Client: The target is a DsbA family protein from Terrisporobacter, possibly one domain of it, and the binder is a nanobody. Residues are numbered sequentially along each chain, not by an antibody scheme.

Target sequence: MSLKIKVYLDYICPFCIIAMKSFCDVIKNKNIEVELIPFEICKVGEEKLNPLEDEDVANLWREEIFPASKKLNMNLNIPTIIPHPYTNLAFQGFYFAKQYNKEKEYSKRVYIAFFYENQDIEKVDVIARLAGEVGLDKYQCLQKLEEGKYKEMQYYYIKEAEDDKIEIVPTFTIGDSRLEGLISKEEFEKVIENEIKKS

Starting binder sequence: EVQLVESGGGLVQAGGSLRLFCAASGFTVSGKAMAWLRQAPGKRREWVALIRAGGATRYADSVKDRFTISRDNAKNTVSLQMNSLKPEDTAIYFCARVIYSRAFLWGQGTQVTVSS

Modelled complex:
Amino acid sequence: MSLKIKVYLDYICPFCIIAMKSFCDVIKNKNIEVELIPFEICKVGEEKLNPLEDEDVANLWREEIFPASKKLNMNLNIPTIIPHPYTNLAFQGFYFAKQYNKEKEYSKRVYIAFFYENQDIEKVDVIARLAGEVGLDKYQCLQKLEEGKYKEMQYYYIKEAEDDKIEIVPTFTIGDSRLEGLISKEEFEKVIENEIKKS
Amino acid sequence: EVQLVESGGGLVQAGGSLRLFCAASGFTVSGKAMAWLRQAPGKRREWVALIRAGGATRYADSVKDRFTISRDNAKNTVSLQMNSLKPEDTAIYFCARVIYSRAFLWGQGTQVTVSS
């Protein structure tokens, strides 16, 4: 019997990419179904996060993000797209990829593009190209994003996050348990093994 | 030096009202996501209200329509108006700066006690 885990995430969130590294390491040999749920930290029109001009954001990178990344050998650096891009279009690409069961590959590609390759994931042509690189039809992706086809799916995922009372990313719902924020590999192991025993 | 100082807590009878204040120093609250969280004895800390960078607000279901979060950019403060208070609202209330959706509780909090 497989355990189902929901993961609420955003592509600009460094805690998300870090926690996903530990999470994926823990689950790679387990029978676990994973569902990714988009969560936009910054809505279009809100002030974007700027790690170079906001000392609190810069301090968070220095005090928590760099150390956590280094411990996992991720070599994460502050992305050079400054301020951080809105992710609404990147998540429309996610909804497109989900129709073809490629949302996990697409999401991994987007994280790499933003955090390691300095790509501007706010641009529709970038999103379409990244979709193409994971085996999807680039031109169909571009067309659907320009047509605004994913408004209903966006509403569905916003409602799912609201129904689950999600305020923080990353959030992992694991059976009856919920893990939030920067989660260690050991904590994932403990909670997942406990929930497997229950099922 | 970043600092958040919560105030305005106290003892109040059920059905009453109270207004909490959060004074920020070392950064400006304008254009920043800010939140109120609370922790009752023996319970997990829970979010209460969020004001997003753009001014949109969200509330926990248990306080919706009774509590109002607001930001005063001129005074560099965030406040929480609490109406129709219930004994289950008894908790320490914390003001928080929100970065990457995480709440950073840099203050000591303010106690709210609602008697029946």

Client: What does the site look like, and where does the starting design touch it?

Consultant: Everything here, structures and binding changes alike, comes from computational modelling, not from measurement. The target offers an oily patch, including Pro14, Phe15, Ile41, Leu49, Val57, Leu60 and Trp61, with acidic residues around it: Glu46, Glu47, Asp54, Asp56, Glu64 and Glu167. The binder's CDR3 covers the patch. Its Tyr100 sits among the oily residues and hydrogen-bonds to target Trp61 and His84, while Ile99 and Phe104 pack nearby. Binder Arg97 pairs with Asp54 and Asp56, Arg102 with Glu64, Arg52 with Glu46, and Arg58 with Glu167. Ser101 hydrogen-bonds to the backbone of target Val169.

Client: Take leucine in place of Phe27, in CDR1, together with phenylalanine in place of Tyr100. Does this variant bind more tightly or more loosely than the starting design?

Consultant: More loosely, by prediction, so the starting design remains the incumbent. Phe100 still packs against the oily patch, now reaching Cys13, but the hydrogen bonds to Trp61 and His84 are gone. Losing that polar anchor probably hurts. Phe27 only grazes Asp56, and Leu27 has no steady contact, so its share is unclear.

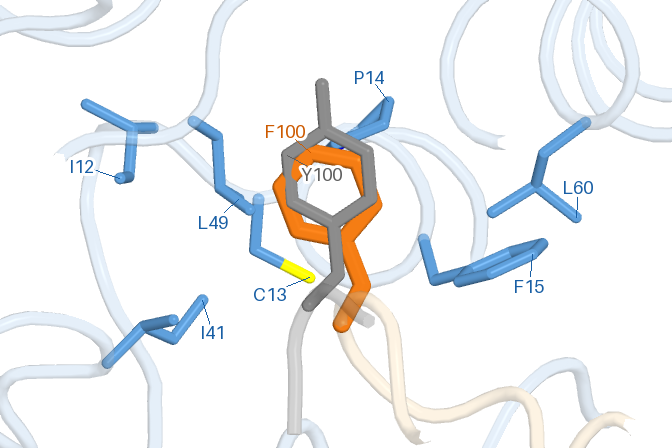
Phenylalanine in place of Tyr100, with the old side chain in gray, the new one in orange and target residues including Phe15, Ile41 and Leu60 in blue. Here and below, any dashes link polar atoms that lie close in one sampled model; the text counts only contacts that most of the models share.

Client: Does putting asparagine in place of Ala53 and tyrosine in place of Arg58, both in CDR2, weaken the interaction?

Consultant: Yes, the model expects a weaker interaction, and the incumbent stands. Asn53 actually gains contacts, packing on target Glu46 and hydrogen-bonding to the backbone of Glu47. Tyr58, however, loses the salt bridge to Glu167 and only brushes Lys43. The lost charge pairing is the likelier cause, though the two mutations are not separated.

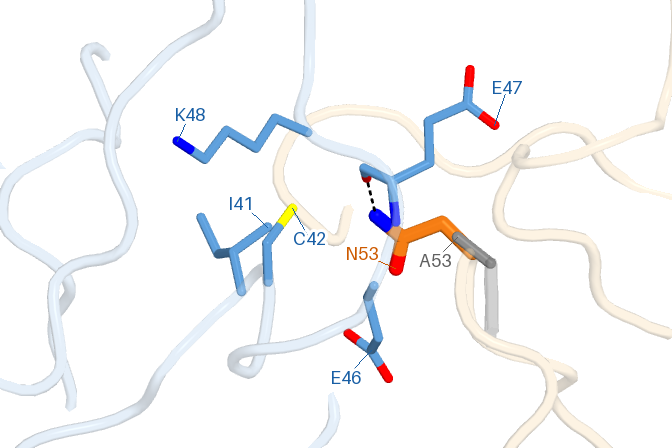
Asparagine in place of Ala53, shown near target residues Glu46 and Glu47.

Client: Does a variant with threonine in place of both Tyr100 and Ser101 enhance binding?

Consultant: No, it is predicted to reduce binding sharply, and it is dropped. The model finds no arrangement it trusts, so there are no new contacts to read. Threonine is too small to replace the tyrosine ring across the oily patch, which may be much of the problem.

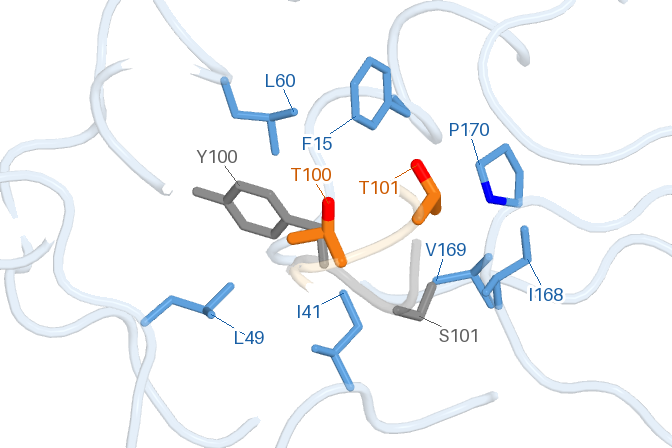
Threonine in place of Tyr100 and of Ser101, with target residues including Phe15, Ile41 and Val169.

Client: How would valine in place of Phe27, with aspartate in place of Ser101, change the interaction?

Consultant: It would weaken it, according to the model, so nothing is carried forward. Val27 grazes Asp56 much as phenylalanine does. Asp101 packs on target Ile41 and Ile168 but no longer hydrogen-bonds to the backbone of Val169. A negative charge beside oily residues is a plausible handicap.

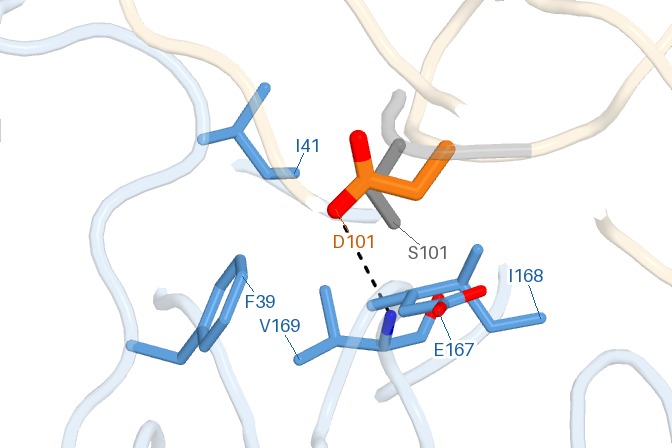
Aspartate in place of Ser101, near target residues Ile41, Ile168 and Val169.

Client: Next, tryptophan in place of Arg97 and isoleucine in place of Phe104, both in CDR3. Tighter or looser than the incumbent?

Consultant: Much looser, by prediction, and the incumbent is unchanged. No reliable pose emerges. In the incumbent, Arg97 pairs with Asp54 and Asp56, and Phe104 packs on Leu60. Tryptophan cannot replace a positive charge facing two acids, which may explain part of the loss, but the contribution of Ile104 cannot be told apart.

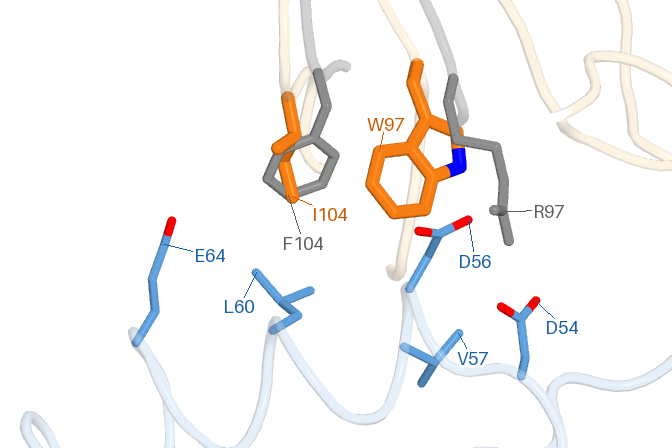
Tryptophan in place of Arg97 and isoleucine in place of Phe104, with target residues including Asp54, Asp56 and Leu60.

Client: Does leucine in place of Ser30, in CDR1, combined with proline in place of Tyr100, weaken the interaction?

Consultant: Yes, severely in the model's estimate, and the variant is set aside. Again the predicted complex is too uncertain to interpret. Ser30 makes only slight contact with Glu47, whereas Tyr100 is central. Proline has neither the aromatic ring nor the hydroxyl, so that swap is the likelier culprit.

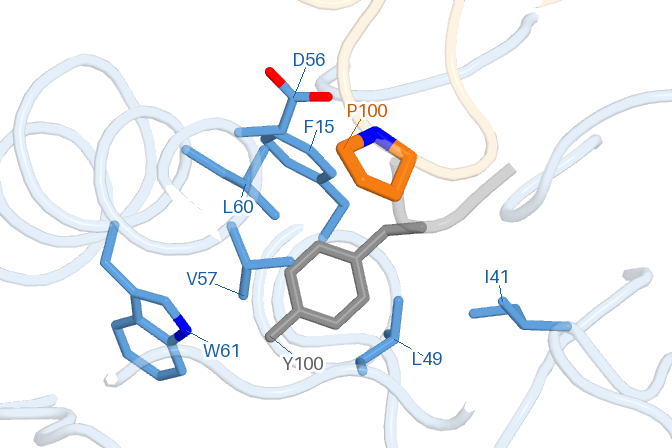
Proline in place of Tyr100, with target residues including Phe15, Leu49 and Trp61.

Client: Does the variant with arginine in place of both Leu50, in CDR2, and Tyr100 enhance binding?

Consultant: No, a large loss is predicted, and the incumbent holds. The model cannot place this variant with confidence either. Leu50 touches Glu167 only lightly. At position 100, a charged side chain probably suits the oily surroundings poorly.

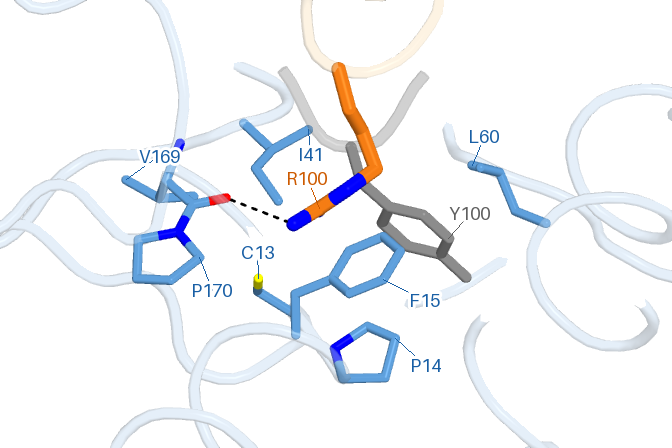
Arginine in place of Tyr100, with target residues including Pro14, Phe15 and Ile41.

Client: How would aspartate in place of Gly31, in CDR1, and also in place of Ser101 change the interaction?

Consultant: It would weaken it, the model suggests, so both mutations are discarded. Asp31 packs on target Glu47, putting two negative charges close together, which is probably unfavorable. Asp101 packs on Phe15 and Ile168 but again lacks the hydrogen bond to the Val169 backbone. Tyr100 also loses its packing on Ile41.

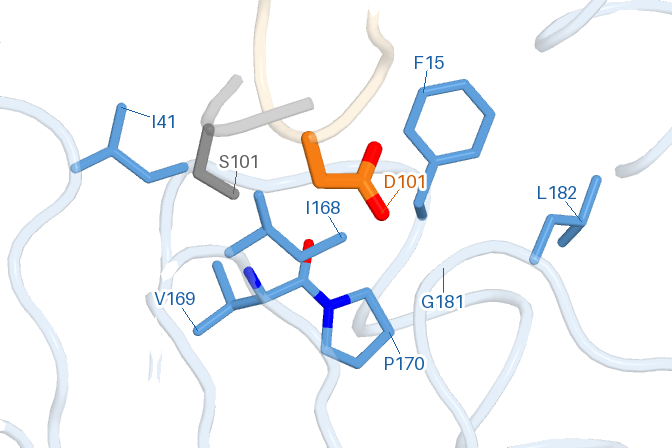
Aspartate in place of Ser101, with target residues including Phe15, Ile168 and Val169.

Client: What about serine in place of both Gly31 and Ala53: tighter or looser?

Consultant: Tighter, by prediction, and this variant becomes the incumbent. Ser31 now packs on Glu47, where glycine only grazes it. Ser53 keeps the same faint contact with Glu46 and Glu47 that alanine has. Small, uncharged polar groups may sit comfortably beside these acids, but the contacts explain the gain only in part.

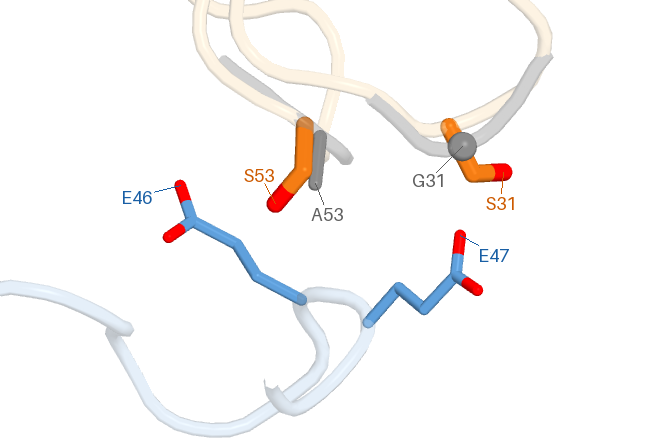
Serine in place of Gly31 and of Ala53, beside target residues Glu46 and Glu47.

Client: On this new incumbent, does glutamate in place of Arg97, with phenylalanine in place of Tyr100, weaken the interaction?

Consultant: Yes, the predicted loss is large, and the incumbent stays. No dependable pose is available. Glu97 would bring a negative charge to a spot where arginine pairs with Asp54 and Asp56, so repulsion is a reasonable suspicion. Phe100 may add to the damage.

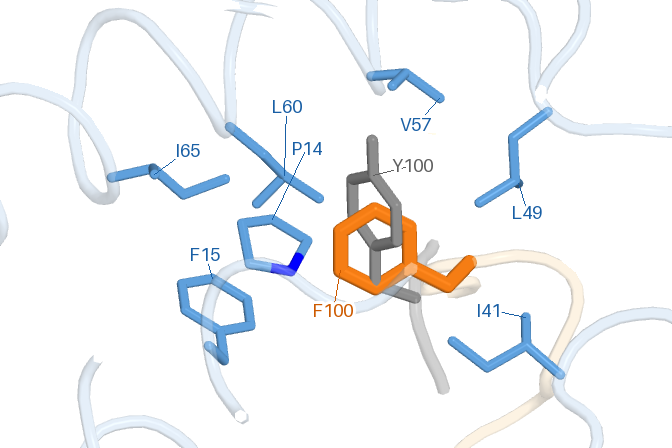
Phenylalanine in place of Tyr100, with target residues including Phe15, Val57 and Leu60.

Client: Does the variant with phenylalanine in place of Ile99 and tyrosine in place of Arg102, both in CDR3, enhance binding?

Consultant: Yes, binding is predicted to improve, and both mutations are carried forward. Phe99 spreads over Leu49, Asn50, Pro51, Val57 and Leu60, whereas Ile99 packs on Asp56 and Leu60. Tyr102 gives up the salt bridge to Glu64 but hydrogen-bonds to it, and packs on Phe15, Leu60 and Leu182. The broader aromatic contact seems to outweigh the lost charge pair, along with some lost packing by Ser31 and Arg52.

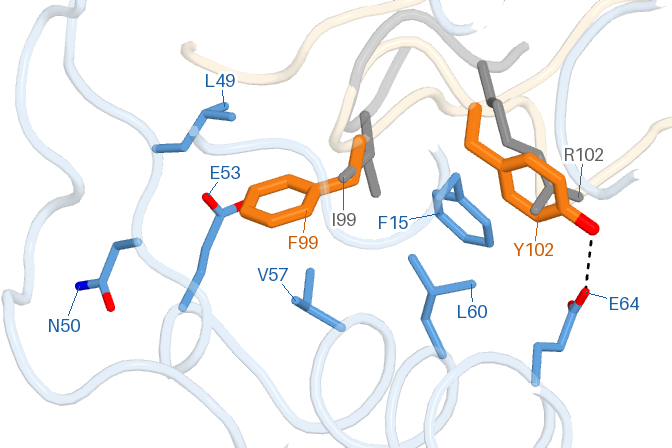
Phenylalanine in place of Ile99 and tyrosine in place of Arg102, with target residues including Leu49, Leu60 and Glu64.

Client: How would leucine in place of Phe99, with glutamine in place of Tyr102, change the interaction?

Consultant: It would weaken it, by the model's reckoning, and the incumbent keeps its aromatic pair. Leu99 loses Leu49, Asn50 and Pro51. Gln102 keeps Phe15 and hydrogen-bonds to the Val169 backbone, but loses Leu60, Glu64 and Leu182. A new salt bridge from binder Lys32 to Glu47 does not make up the difference. The missing aromatic surface is the probable reason.

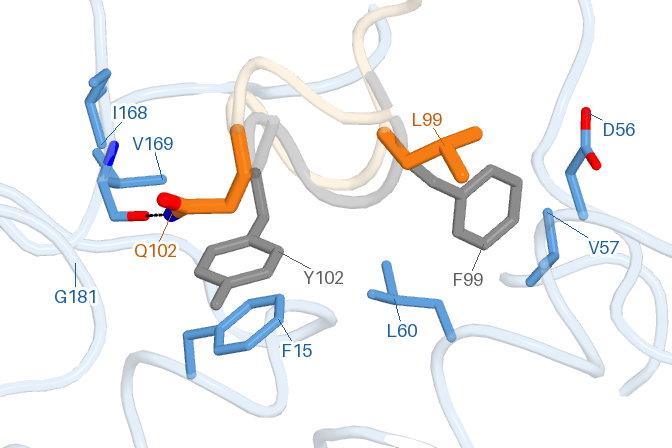
Leucine in place of Phe99 and glutamine in place of Tyr102, with target residues including Phe15, Leu60 and Val169.

Client: Consider asparagine in place of Ala56, in CDR2, and phenylalanine in place of Tyr100. Tighter or looser than the incumbent?

Consultant: Far looser, by prediction, so neither is kept. Asn56 merely grazes Glu46, where alanine has no steady contact. Phe100 loses its hydrogen bonds to Trp61 and His84 and shifts its packing toward Ile12, Cys13 and Ile41. Phe99 also lets go of Leu49 and Asn50. The missing hydroxyl is again a likely factor.

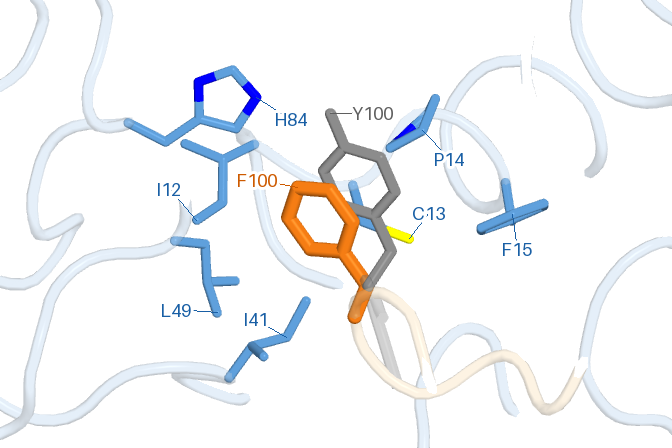
Phenylalanine in place of Tyr100, with target residues including Cys13, Ile41 and His84.

Client: Does isoleucine in place of Arg52, with asparagine in place of Thr57, both in CDR2, weaken the interaction?

Consultant: No, the interaction is predicted to tighten, and this variant becomes the incumbent. Arg52 gives up its hydrogen bond to the Ile41 backbone, while Ile52 packs on Glu46. Neither Thr57 nor Asn57 has a steady contact. Nearby, Ser53 gains hydrogen bonds to Glu47, one of them backbone to backbone, and Lys32 packs on Glu53. Those gains may account for the improvement, but the contacts do not show which mutation brings them.

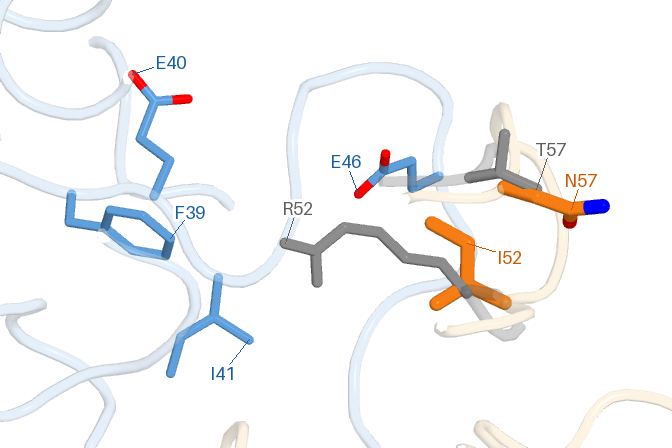
Isoleucine in place of Arg52 and asparagine in place of Thr57, with target residues including Ile41 and Glu46.

Client: Does the variant with leucine in place of Arg58 and isoleucine in place of Phe99 enhance binding?

Consultant: No, a large drop is predicted, and the incumbent is retained. The model offers no trustworthy pose. In the incumbent, Arg58 forms a salt bridge with Glu46 despite lying near Lys43, and Phe99 covers several oily residues. Leucine cannot form that charge pair, and isoleucine offers less surface than phenylalanine; either could be to blame.

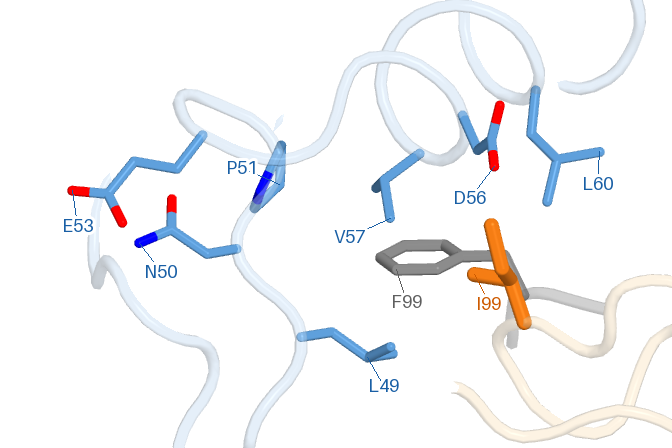
Isoleucine in place of Phe99, with target residues including Leu49, Pro51 and Leu60.

Client: Which design finishes as the best?

Consultant: The incumbent with Ser31, Ile52, Ser53, Asn57, Phe99 and Tyr102. It is predicted to bind far better than the starting design, with a confidently modelled interface.

Final binder sequence: EVQLVESGGGLVQAGGSLRLFCAASGFTVSSKAMAWLRQAPGKRREWVALIISGGANRYADSVKDRFTISRDNAKNTVSLQMNSLKPEDTAIYFCARVFYSYAFLWGQGTQVTVSS

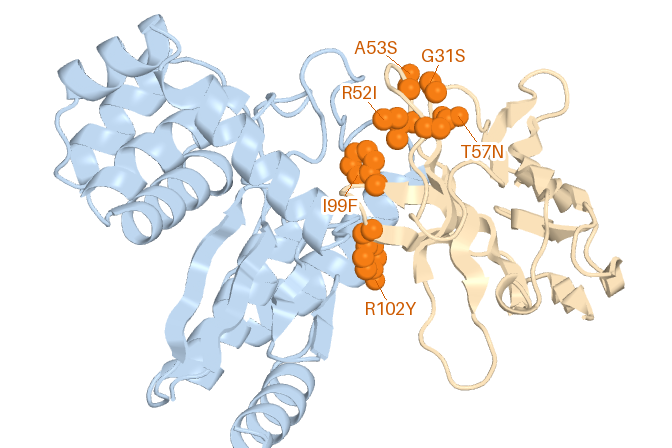
The whole final complex, with the target in pale blue, the binder in pale orange and the side chains that differ from the start as orange spheres.

Client: What, then, does this target want from a binder?

Consultant: The predictions favor an aromatic CDR3 over the oily patch, framed by well-placed charge and small polar groups. Position 100 wants tyrosine: phenylalanine, threonine, proline and arginine all score as losses there, though always alongside another mutation. Position 99 favors phenylalanine over isoleucine or leucine, and 102 favors tyrosine over arginine or glutamine, again from paired changes. Position 101 suits serine, which reaches the Val169 backbone; variants with aspartate or threonine do worse.

Arginine looks valuable at 97, facing Asp54 and Asp56, and at 58, where it pairs with a glutamate. Phe104 is worth keeping, on thinner evidence. Near Glu46 and Glu47, serine at 31 and 53 and isoleucine at 52 belong to improved variants, though their separate effects are unknown.

What to avoid is negative charge facing the target's acids, charged or undersized side chains at position 100, and trading the arginines at 97 and 58 for neutral residues.